# A Nanobody Against ZapA, Substitution by Substitution

The target is the cell division protein ZapA from Thermodesulfobacteriota: MGKSFTINILGQNLSVLSDAGDEHVAYVVKYVDDKVKEVEHASSSINTLNIAILTALNIADEYIKYKEVKEGICNQLESRSEKLINLIKEIR

The starting binder is a nanobody of 113 residues: QVQLQESGGGLVQPGGSLRLSCAASGTSFRINAMGWYRQAPGKERELVASIFSTGMLLYAESVEGRFTISRDNVKNTLYLQMNSLKPEDTAMYYCRDITTGSWGQGTQVTVSS

Predicted structure:
């Protein structure tokens, strides 16, 4: 069962339901806050909607790249495990 | 080194108001994310409100519309204005630097008739 929180972000009040715990919610909001800061710093735009959209795009890009790296690491581990198993079988 | 000192707790009747303060000292001046947490007897510590560097705010639903978090960058002080207090708000209230994970020592708020 989740808890409900109110987040005020970029001029909007949002009600959010989360079952991940208070600390997780706080860290997610902090993560978004940090990304907004980065976008504002790197951007000449003062338009709140543009900042929100750019922030969402940056987070999505980061997630997709992270997912691709994670899949690559898993493939590498499977390959290395196969090589080690074969090496052990060859030792007499 | 971050040091946090809460004050402003006390005994108040239902419907009353209190304003909690948290003075930050040491090297915590550069802290960007701050929050108030509370712990009632026999319960887990819970988030009440947080304020972030860009002005984002986070409130527990149970206090939304009644409590207001704010800070004064000149005084390096975090505030929690508590209005329309209920017996359910009775707890030890803690100031926290969310970025570093540091905790204050707490201030007791008791709401009873």
């Amino acid at each position: 069962m989740g808890k409900s929180f109110t987040i005020n972000i970029l001029g909007q009040n949002l009600s959010v339901l989360s079952d991940a715990g208070d600390e997780h919610v706080a860290y997610v909001v902090k993560y978004v806050d940090d990304k907004v800061k980065e976008v504002e710093h790197a951007s000449s735009s003062i338009n709140t909607l543009n900042i929100a959209i750019l922030t969402a795009l940056n987070i999505a890009d980061e997630y997709i790249k992270y997912k691709e790296v994670k899949e690559g690491i898993c493939n590498q581990l499977e390959s290395r495990s196969e090589k080690l198993i074969n090496l052990i079988k060859e030792i007499r | 080194q971050v040091q946090l000192q809460e004050s402003g707790g006390g005994l108040v009747q239902p419907g009353g108001s209190l304003r909690l303060s948290c003075a930050a000292s040491g090297t915590s001046f550069r802290i960007n994310a701050m929050g108030w947490y509370r712990q009632a007897p026999g319960k887990e510590r819970e988030l009440v409100a947080s304020i972030f560097s860009t002005g984002m705010l986070l409130y527990a639903e149970s206090v939304e519309g009644r409590f207001t978090i704010s800070r004064d960058n000149v005084k390096n002080t975090l505030y929690l204005q508590m209005n329309s207090l209920k017996p359910e708000d009775t707890a030890m209230y803690y100031c926290r630097d969310i970025t570093t994970g540091s905790w204050g020592q707490g201030t007791q708020v008791t709401v009873s008739s």

Residues are numbered sequentially along each chain, so the nanobody's numbers follow no antibody convention. Every structure and binding outcome described here comes from computation, not experiment.

The site on ZapA combines a strand, from Lys3 to Ile9, with a helix running from Asp22 to Glu40. The nanobody's CDR2 and adjoining framework pair with the strand, while residues from all three CDRs and the framework meet the helix. Each step modifies the best design so far, called the incumbent, and is compared with it.

## Step 1: R96G

Following R96G, the nanobody is predicted to bind far less tightly. In the starting design, Arg96 of CDR3 forms a salt bridge with the target's Glu23. Glycine has no side chain to offer that carboxylate and also loosens the backbone. The variant yields no reliable model of the complex, so the lost charge pair is an inferred cause. Arg96 stays.

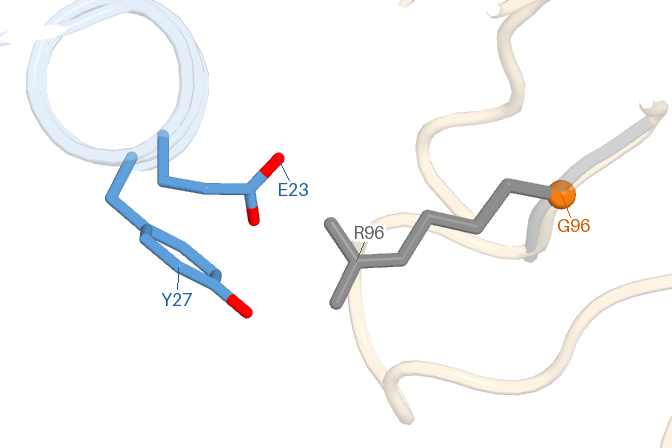
R96G laid onto the earlier design's pose near Glu23 and Tyr27, with the old side chain in gray, the new one in orange and target residues in blue. Each close-up shows one of several predicted models, with close polar atoms joined by dashes; the text follows the consensus of the predictions, so the two can differ.

## Step 2: T54V

The computed consequence of T54V is a large loss of binding. Thr54 in CDR2 hydrogen bonds to the target's Asp33 through both backbone and side chain, and rests against Asp33 and Lys37. Valine has nearly the same shape but replaces the hydroxyl with a methyl group. The variant cannot be placed with confidence, which suggests that this charged stretch of helix needs a polar partner and that shape alone is insufficient. Threonine is retained.

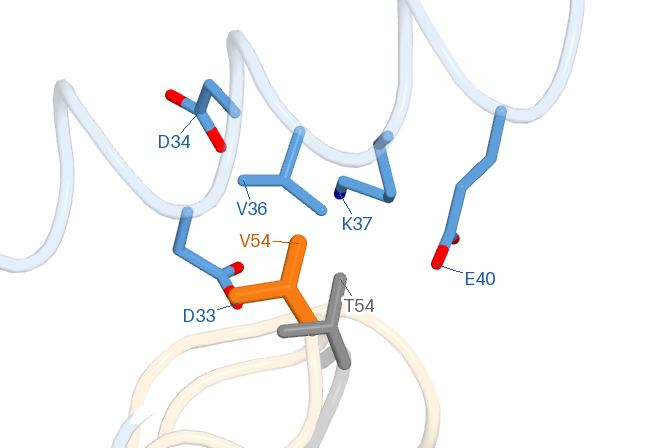
T54V superimposed on the earlier design's pose, with target residues Asp33, Asp34, Val36, Lys37 and Glu40.

## Step 3: Y59N

Swapped into the incumbent, Y59N boosts predicted binding. The tyrosine at this CDR2 position makes a backbone-to-backbone hydrogen bond with the target's Thr6, and asparagine keeps it. Pairing of this kind does not directly involve the side chain, so the aromatic ring appears dispensable. Elsewhere, the binder's Tyr37 stops packing against the target's Glu23. The contacts do not explain the gain. The Y59N variant becomes the incumbent.

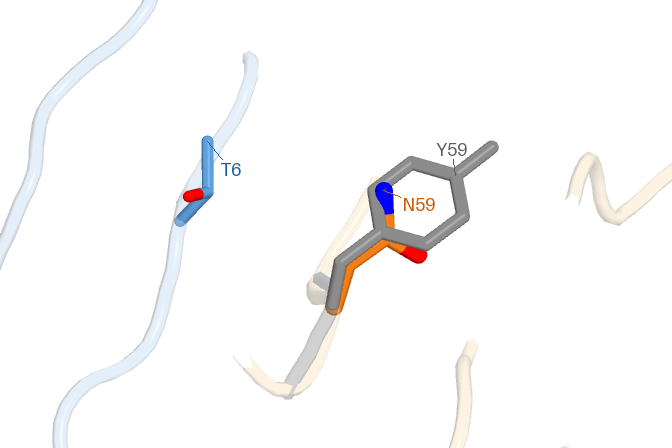
Y59N beside the target's Thr6.

## Step 4: F52Y

The sequence containing F52Y is modelled to bind with roughly unchanged tightness. Phe52 in CDR2 lies across Val29, Lys30 and Asp33 of the target helix. Tyrosine keeps this footprint, and its hydroxyl adds a hydrogen bond to the backbone of the target's Ala26. However, the binder's Leu47 loses touch with the target's Phe5, and Leu58 with Ala26, which may offset the new bond. The incumbent is unchanged.

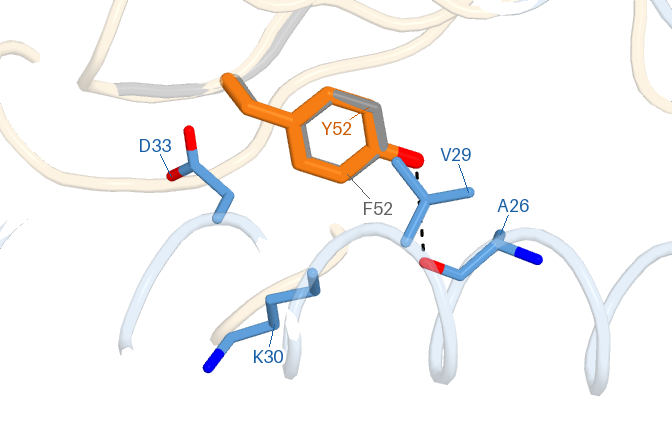
F52Y with target residues Ala26, Val29, Lys30 and Asp33.

## Step 5: T99Q

The binder with T99Q about matches the incumbent in predicted binding. Thr99 in CDR3 leans on the target's Lys30, and the longer glutamine both packs against that lysine and hydrogen bonds to it. A bond between flexible side chains often earns little, since each must give up mobility and contact with water, and that may be the case here. The substitution is not carried forward.

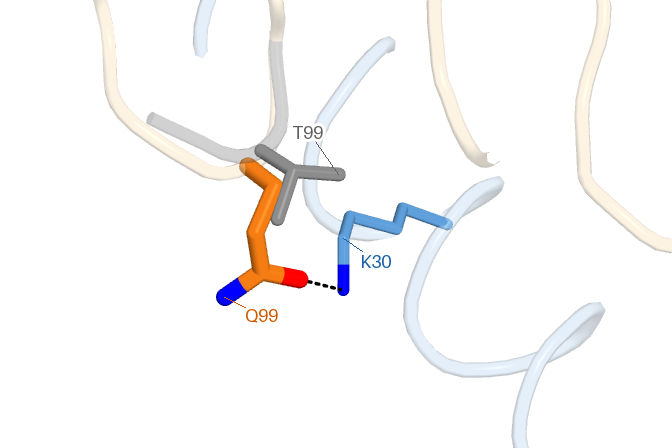
T99Q next to the target's Lys30.

## Step 6: L57Y/R96Y

L57Y/R96Y is expected to weaken binding greatly. In the incumbent, Leu57 of CDR2 pairs its backbone with the target's Asn8 and packs against it, while Arg96 bridges to Glu23. The variant has no dependable pose. Tyrosine at 96 cannot supply a positive charge, and step 1 makes this the natural suspect, but the effect of Tyr57 cannot be separated from it. Both substitutions are dropped.

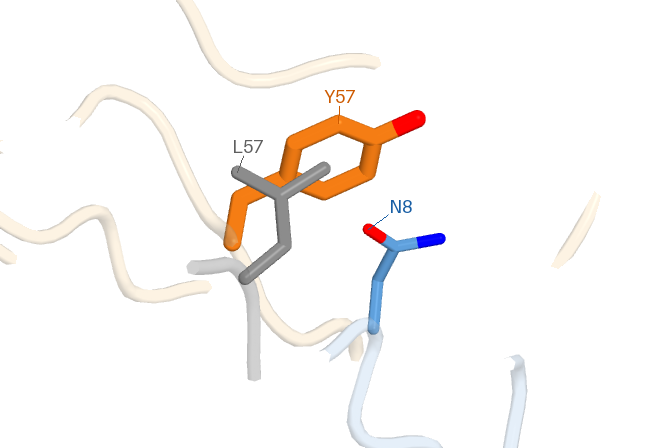
L57Y overlaid on the earlier design's pose beside the target's Asn8.

## Step 7: T54Y/L58W

After T54Y/L58W, the nanobody should bind far less tightly, according to the prediction. Thr54 supplies a short-reach hydroxyl to the target's Asp33. Leu58, also in CDR2, sits between the target's strand and helix, touching Phe5, Ile7, Val25, Ala26 and Val29. Tyrosine would carry its hydroxyl much farther out, and tryptophan may overfill the hydrophobic groove. No trustworthy complex emerges, and either change could be responsible. Neither is kept.

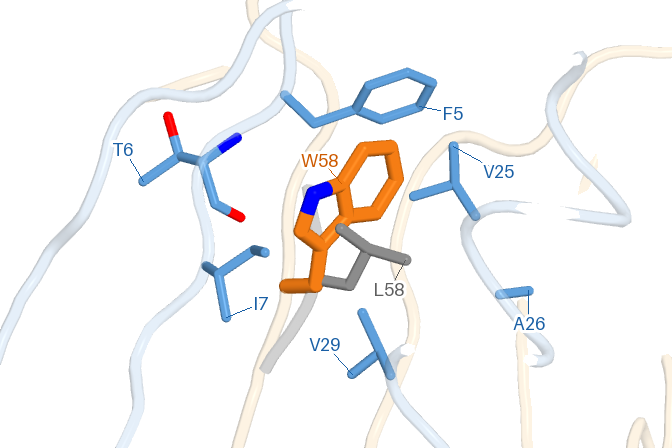
L58W laid onto the earlier design's pose among target residues Phe5, Thr6, Ile7, Val25, Ala26 and Val29.

## Step 8: L58R

For L58R, the predicted effect on complex formation is a large loss. The target groove around Leu58 is lined by the nonpolar side chains of Phe5, Ile7, Val25, Ala26 and Val29, and none of them can compensate a buried charge. Arginine is also longer than leucine. The variant's position on the target is left unresolved, but a mismatch in both polarity and shape is a reasonable inference. Leu58 remains.

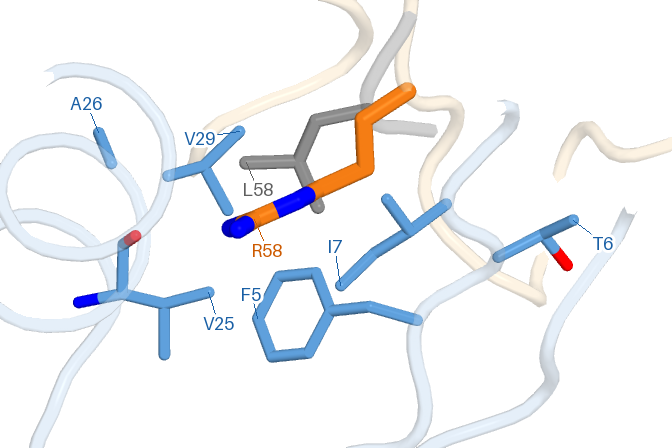
L58R superimposed on the earlier design's pose, with target residues Phe5, Thr6, Ile7, Val25, Ala26 and Val29.

## Step 9: L57K/R96M

Introduced into the incumbent, L57K/R96M severely impairs computed binding. Lysine could in principle keep the backbone bond that Leu57 makes with the target's Asn8. Methionine resembles arginine's long stem but lacks the charge that pairs with the target's Glu23. There is again no credible pose. Every replacement of Arg96 so far shares that result, which points toward the salt bridge, although Lys57 may contribute. The incumbent stands.

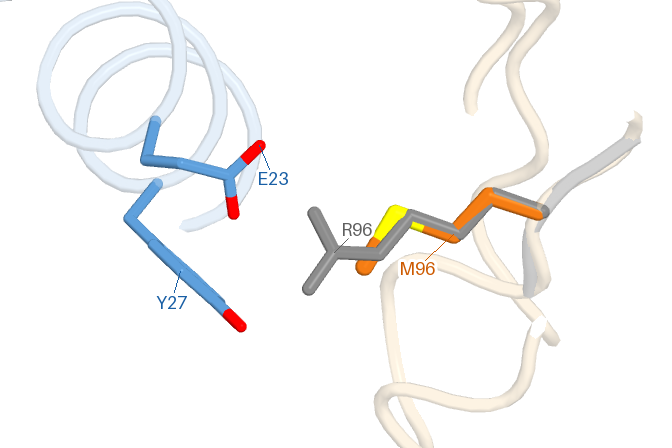
R96M overlaid on the earlier design's pose near the target's Glu23 and Tyr27.

## Step 10: M56Y

The sequence containing M56Y is predicted to bind much more loosely. In the incumbent, Met56 of CDR2 touches Ile7 and Ile9 on the target strand and Val29, Val32 and Asp33 on the helix. Methionine can bend to fit such a junction, whereas tyrosine's broad, rigid ring cannot. Crowding is the likely difficulty, though no convincing model of the complex is available to show it. The substitution is discarded.

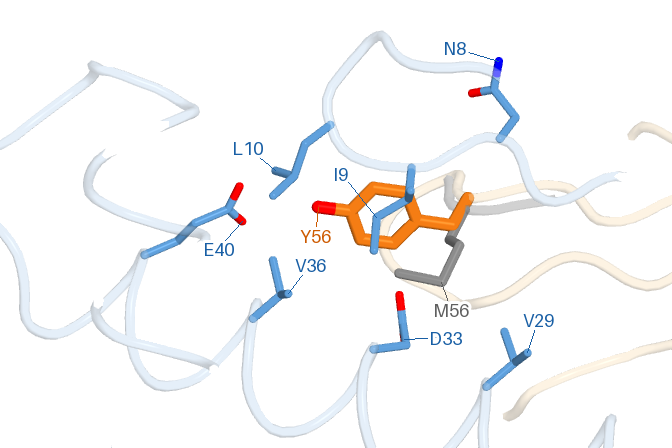
M56Y laid onto the earlier design's pose, with target residues Asn8, Ile9, Leu10, Val29, Asp33, Val36 and Glu40.

## Step 11: F52Y/M56S

The binder with F52Y/M56S is computed to outbind the incumbent. Tyr52 again covers the target's Val29, Lys30 and Asp33 and bonds to the backbone of Ala26. Ser56 gives up most of methionine's packing, keeps contact with the target's Ile9 and gains a hydrogen bond to Asp33. Nearby, the binder's Ser53 trades its side-chain bond to Asp33 for one to Lys37. Packing is lost between Leu47 and the target's Phe5, and between Leu57 and Asn8.

Because F52Y alone made little difference in step 4, the gain appears to need Ser56, either by itself or together with Tyr52. A small hydroxyl side chain may suit the edge of Asp33 better than a bulky one. Both substitutions enter the incumbent.

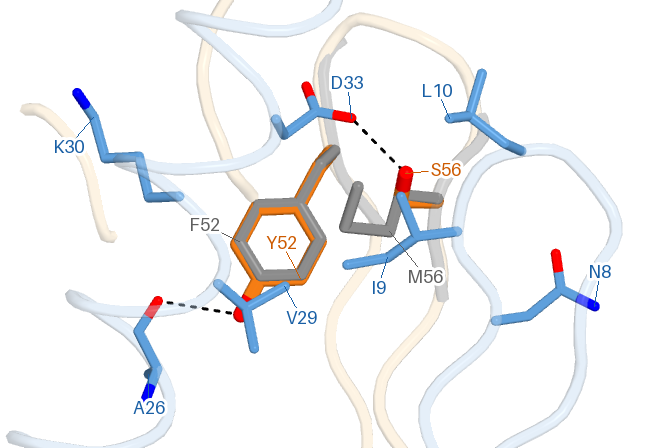
F52Y/M56S with target residues Asn8, Ile9, Leu10, Ala26, Val29, Lys30 and Asp33.

## Step 12: I31D

I31D is expected to improve binding. Ile31 in CDR1 only grazes the target's Lys37, offering a nonpolar surface to a charged group. Aspartate forms a salt bridge with that lysine, and no other contact is gained or lost. The benefit plausibly comes from turning a nearly idle position at the rim into a complementary charge. Asp31 is carried forward.

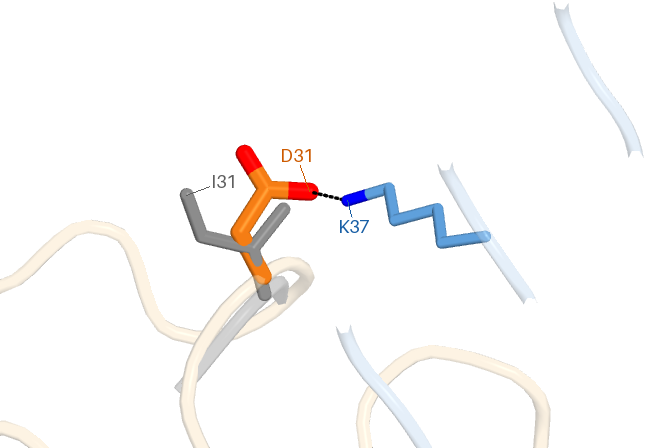
I31D beside the target's Lys37.

## Step 13: Y52V

Following Y52V, predicted binding is far weaker. Tyr52 spreads its ring over the target's Val29, Lys30 and Asp33 and reaches the backbone of Ala26. Valine is probably too short to cover this surface, and the variant finds no well-defined pose. Since phenylalanine and tyrosine performed alike in step 4, the missing ring is a likelier cause than the missing hydroxyl. Tyr52 is retained.

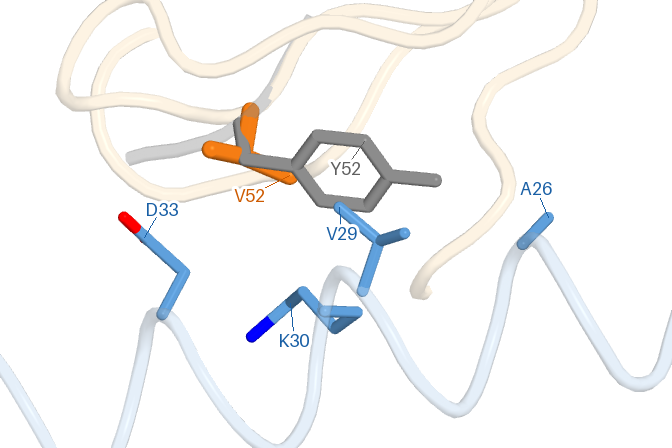
Y52V with target residues Ala26, Val29, Lys30 and Asp33.

## Step 14: A33T

The modelled consequence of A33T is a loss of binding. The binder's Ala33, in CDR1, packs against the target's Lys30, and threonine does the same without adding a bond. Farther away, Leu58 loses contact with the target's Val25 and Ala26, and the binder's Glu61 loses a hydrogen bond to Ser4. The larger, branched side chain may nudge the nanobody out of its close fit. Alanine stays.

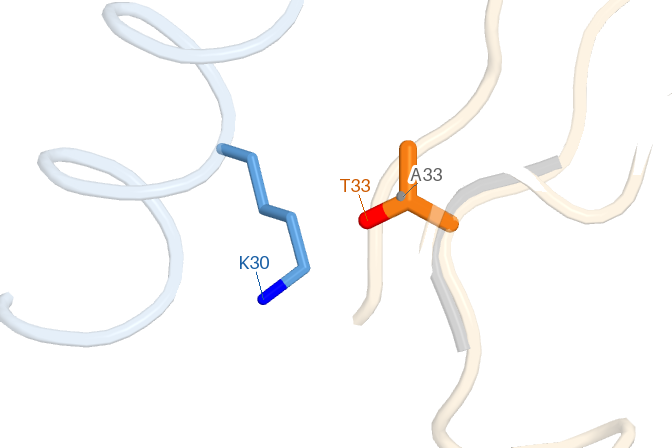
A33T against the target's Lys30.

## Step 15: Y52F/S56M

Swapped into the incumbent, Y52F/S56M impairs predicted binding. This pair reverses step 11, now with Asp31 present. Phe52 keeps the ring contacts but cannot bond to the target's Ala26. Met56 packs against the target's Ile9, Val29 and Asp33 but forfeits serine's hydrogen bond to Asp33. The binder's Ser53 regains its bond to Asp33 and Leu57 its packing on Asn8, evidently without making up the difference. The result supports Tyr52 and Ser56 as a pair, and both are kept.

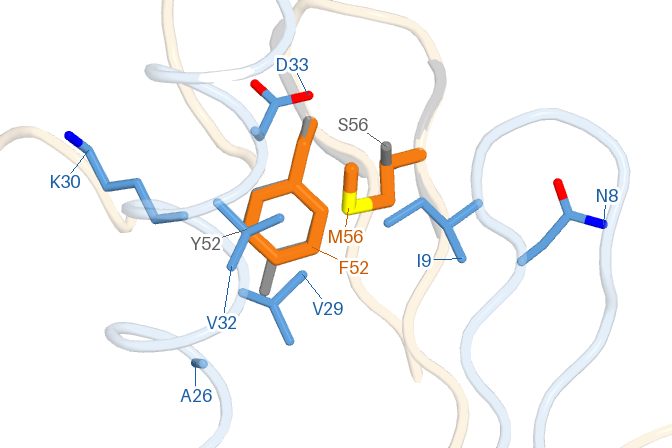
Y52F/S56M with target residues Asn8, Ile9, Ala26, Val29, Lys30, Val32 and Asp33.

## Step 16: L58F/N59S

The sequence containing L58F/N59S is computed to bind far more loosely. Ser59 preserves the backbone bond to the target's Thr6. Phe58 still touches the target's Phe5, Val25 and Ala26, but leaves Ile7 and Val29 and meets Asp22 instead. The binder's Tyr37 loses its hydrogen bond and packing with the target's Glu23, and Glu46 loses a salt bridge to Lys3.

Ser53, Thr54 and Ser56 gain contacts around the target's Asp33 and Val36, so the nanobody may be tilting toward that end of the helix. An ill-fitting ring in the groove would account for this, though a role for Ser59 cannot be excluded. Neither substitution is adopted.

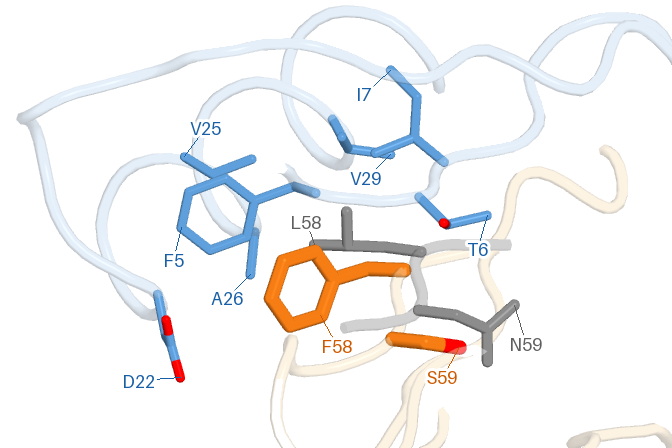
L58F/N59S with target residues Phe5, Thr6, Ile7, Asp22, Val25, Ala26 and Val29.

## The resulting design: I31D/F52Y/M56S/Y59N

The best design overall is the incumbent from step 12: QVQLQESGGGLVQPGGSLRLSCAASGTSFRDNAMGWYRQAPGKERELVASIYSTGSLLNAESVEGRFTISRDNVKNTLYLQMNSLKPEDTAMYYCRDITTGSWGQGTQVTVSS

It is predicted to bind far better than the starting nanobody, and its interface is modelled with confidence.

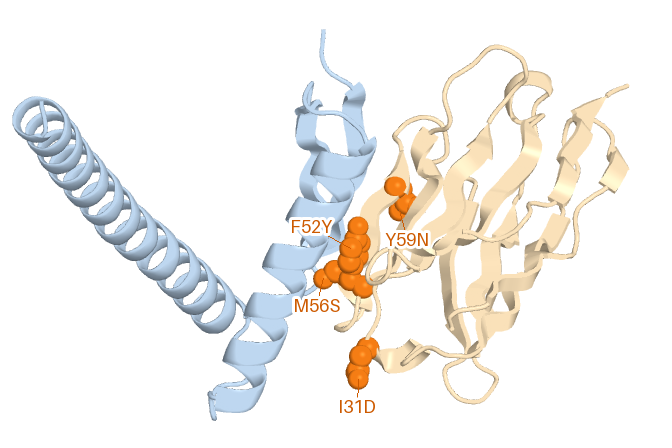
The whole final complex, with ZapA in pale blue, the nanobody in pale orange and the side chains that differ from the start as orange spheres.

## What ZapA wants from a binder

The predictions favor a binder that pairs with the target's strand while covering the neighboring helix. The backbones of binder residues 57, 59 and 61 bond to the target's Asn8, Thr6 and Ser4, and asparagine does better than tyrosine at 59. Between strand and helix, the groove formed by Phe5, Ile7, Val25, Ala26 and Val29 favors leucine at binder position 58. Arginine there fares very poorly, as do the paired substitutions that introduce an aromatic ring.

Along the helix, the models favor an aromatic ring at binder position 52 over the target's Val29, Lys30 and Asp33, and a small alanine at binder position 33 against Lys30. The target's Asp33 is best served by the small hydroxyl side chains of Thr54 and Ser56, the latter in combination with Tyr52. Complementary charges flank this center, with the binder's Arg96 meeting Glu23 and its Asp31 meeting Lys37.

The changes to avoid, on these predictions, are removing the charge at 96, the hydroxyl at 54 or the ring at 52, and adding bulk at 33, 56 or 58. An extra hydrogen bond, such as the one from Gln99 to the target's Lys30, does not by itself promise tighter predicted binding.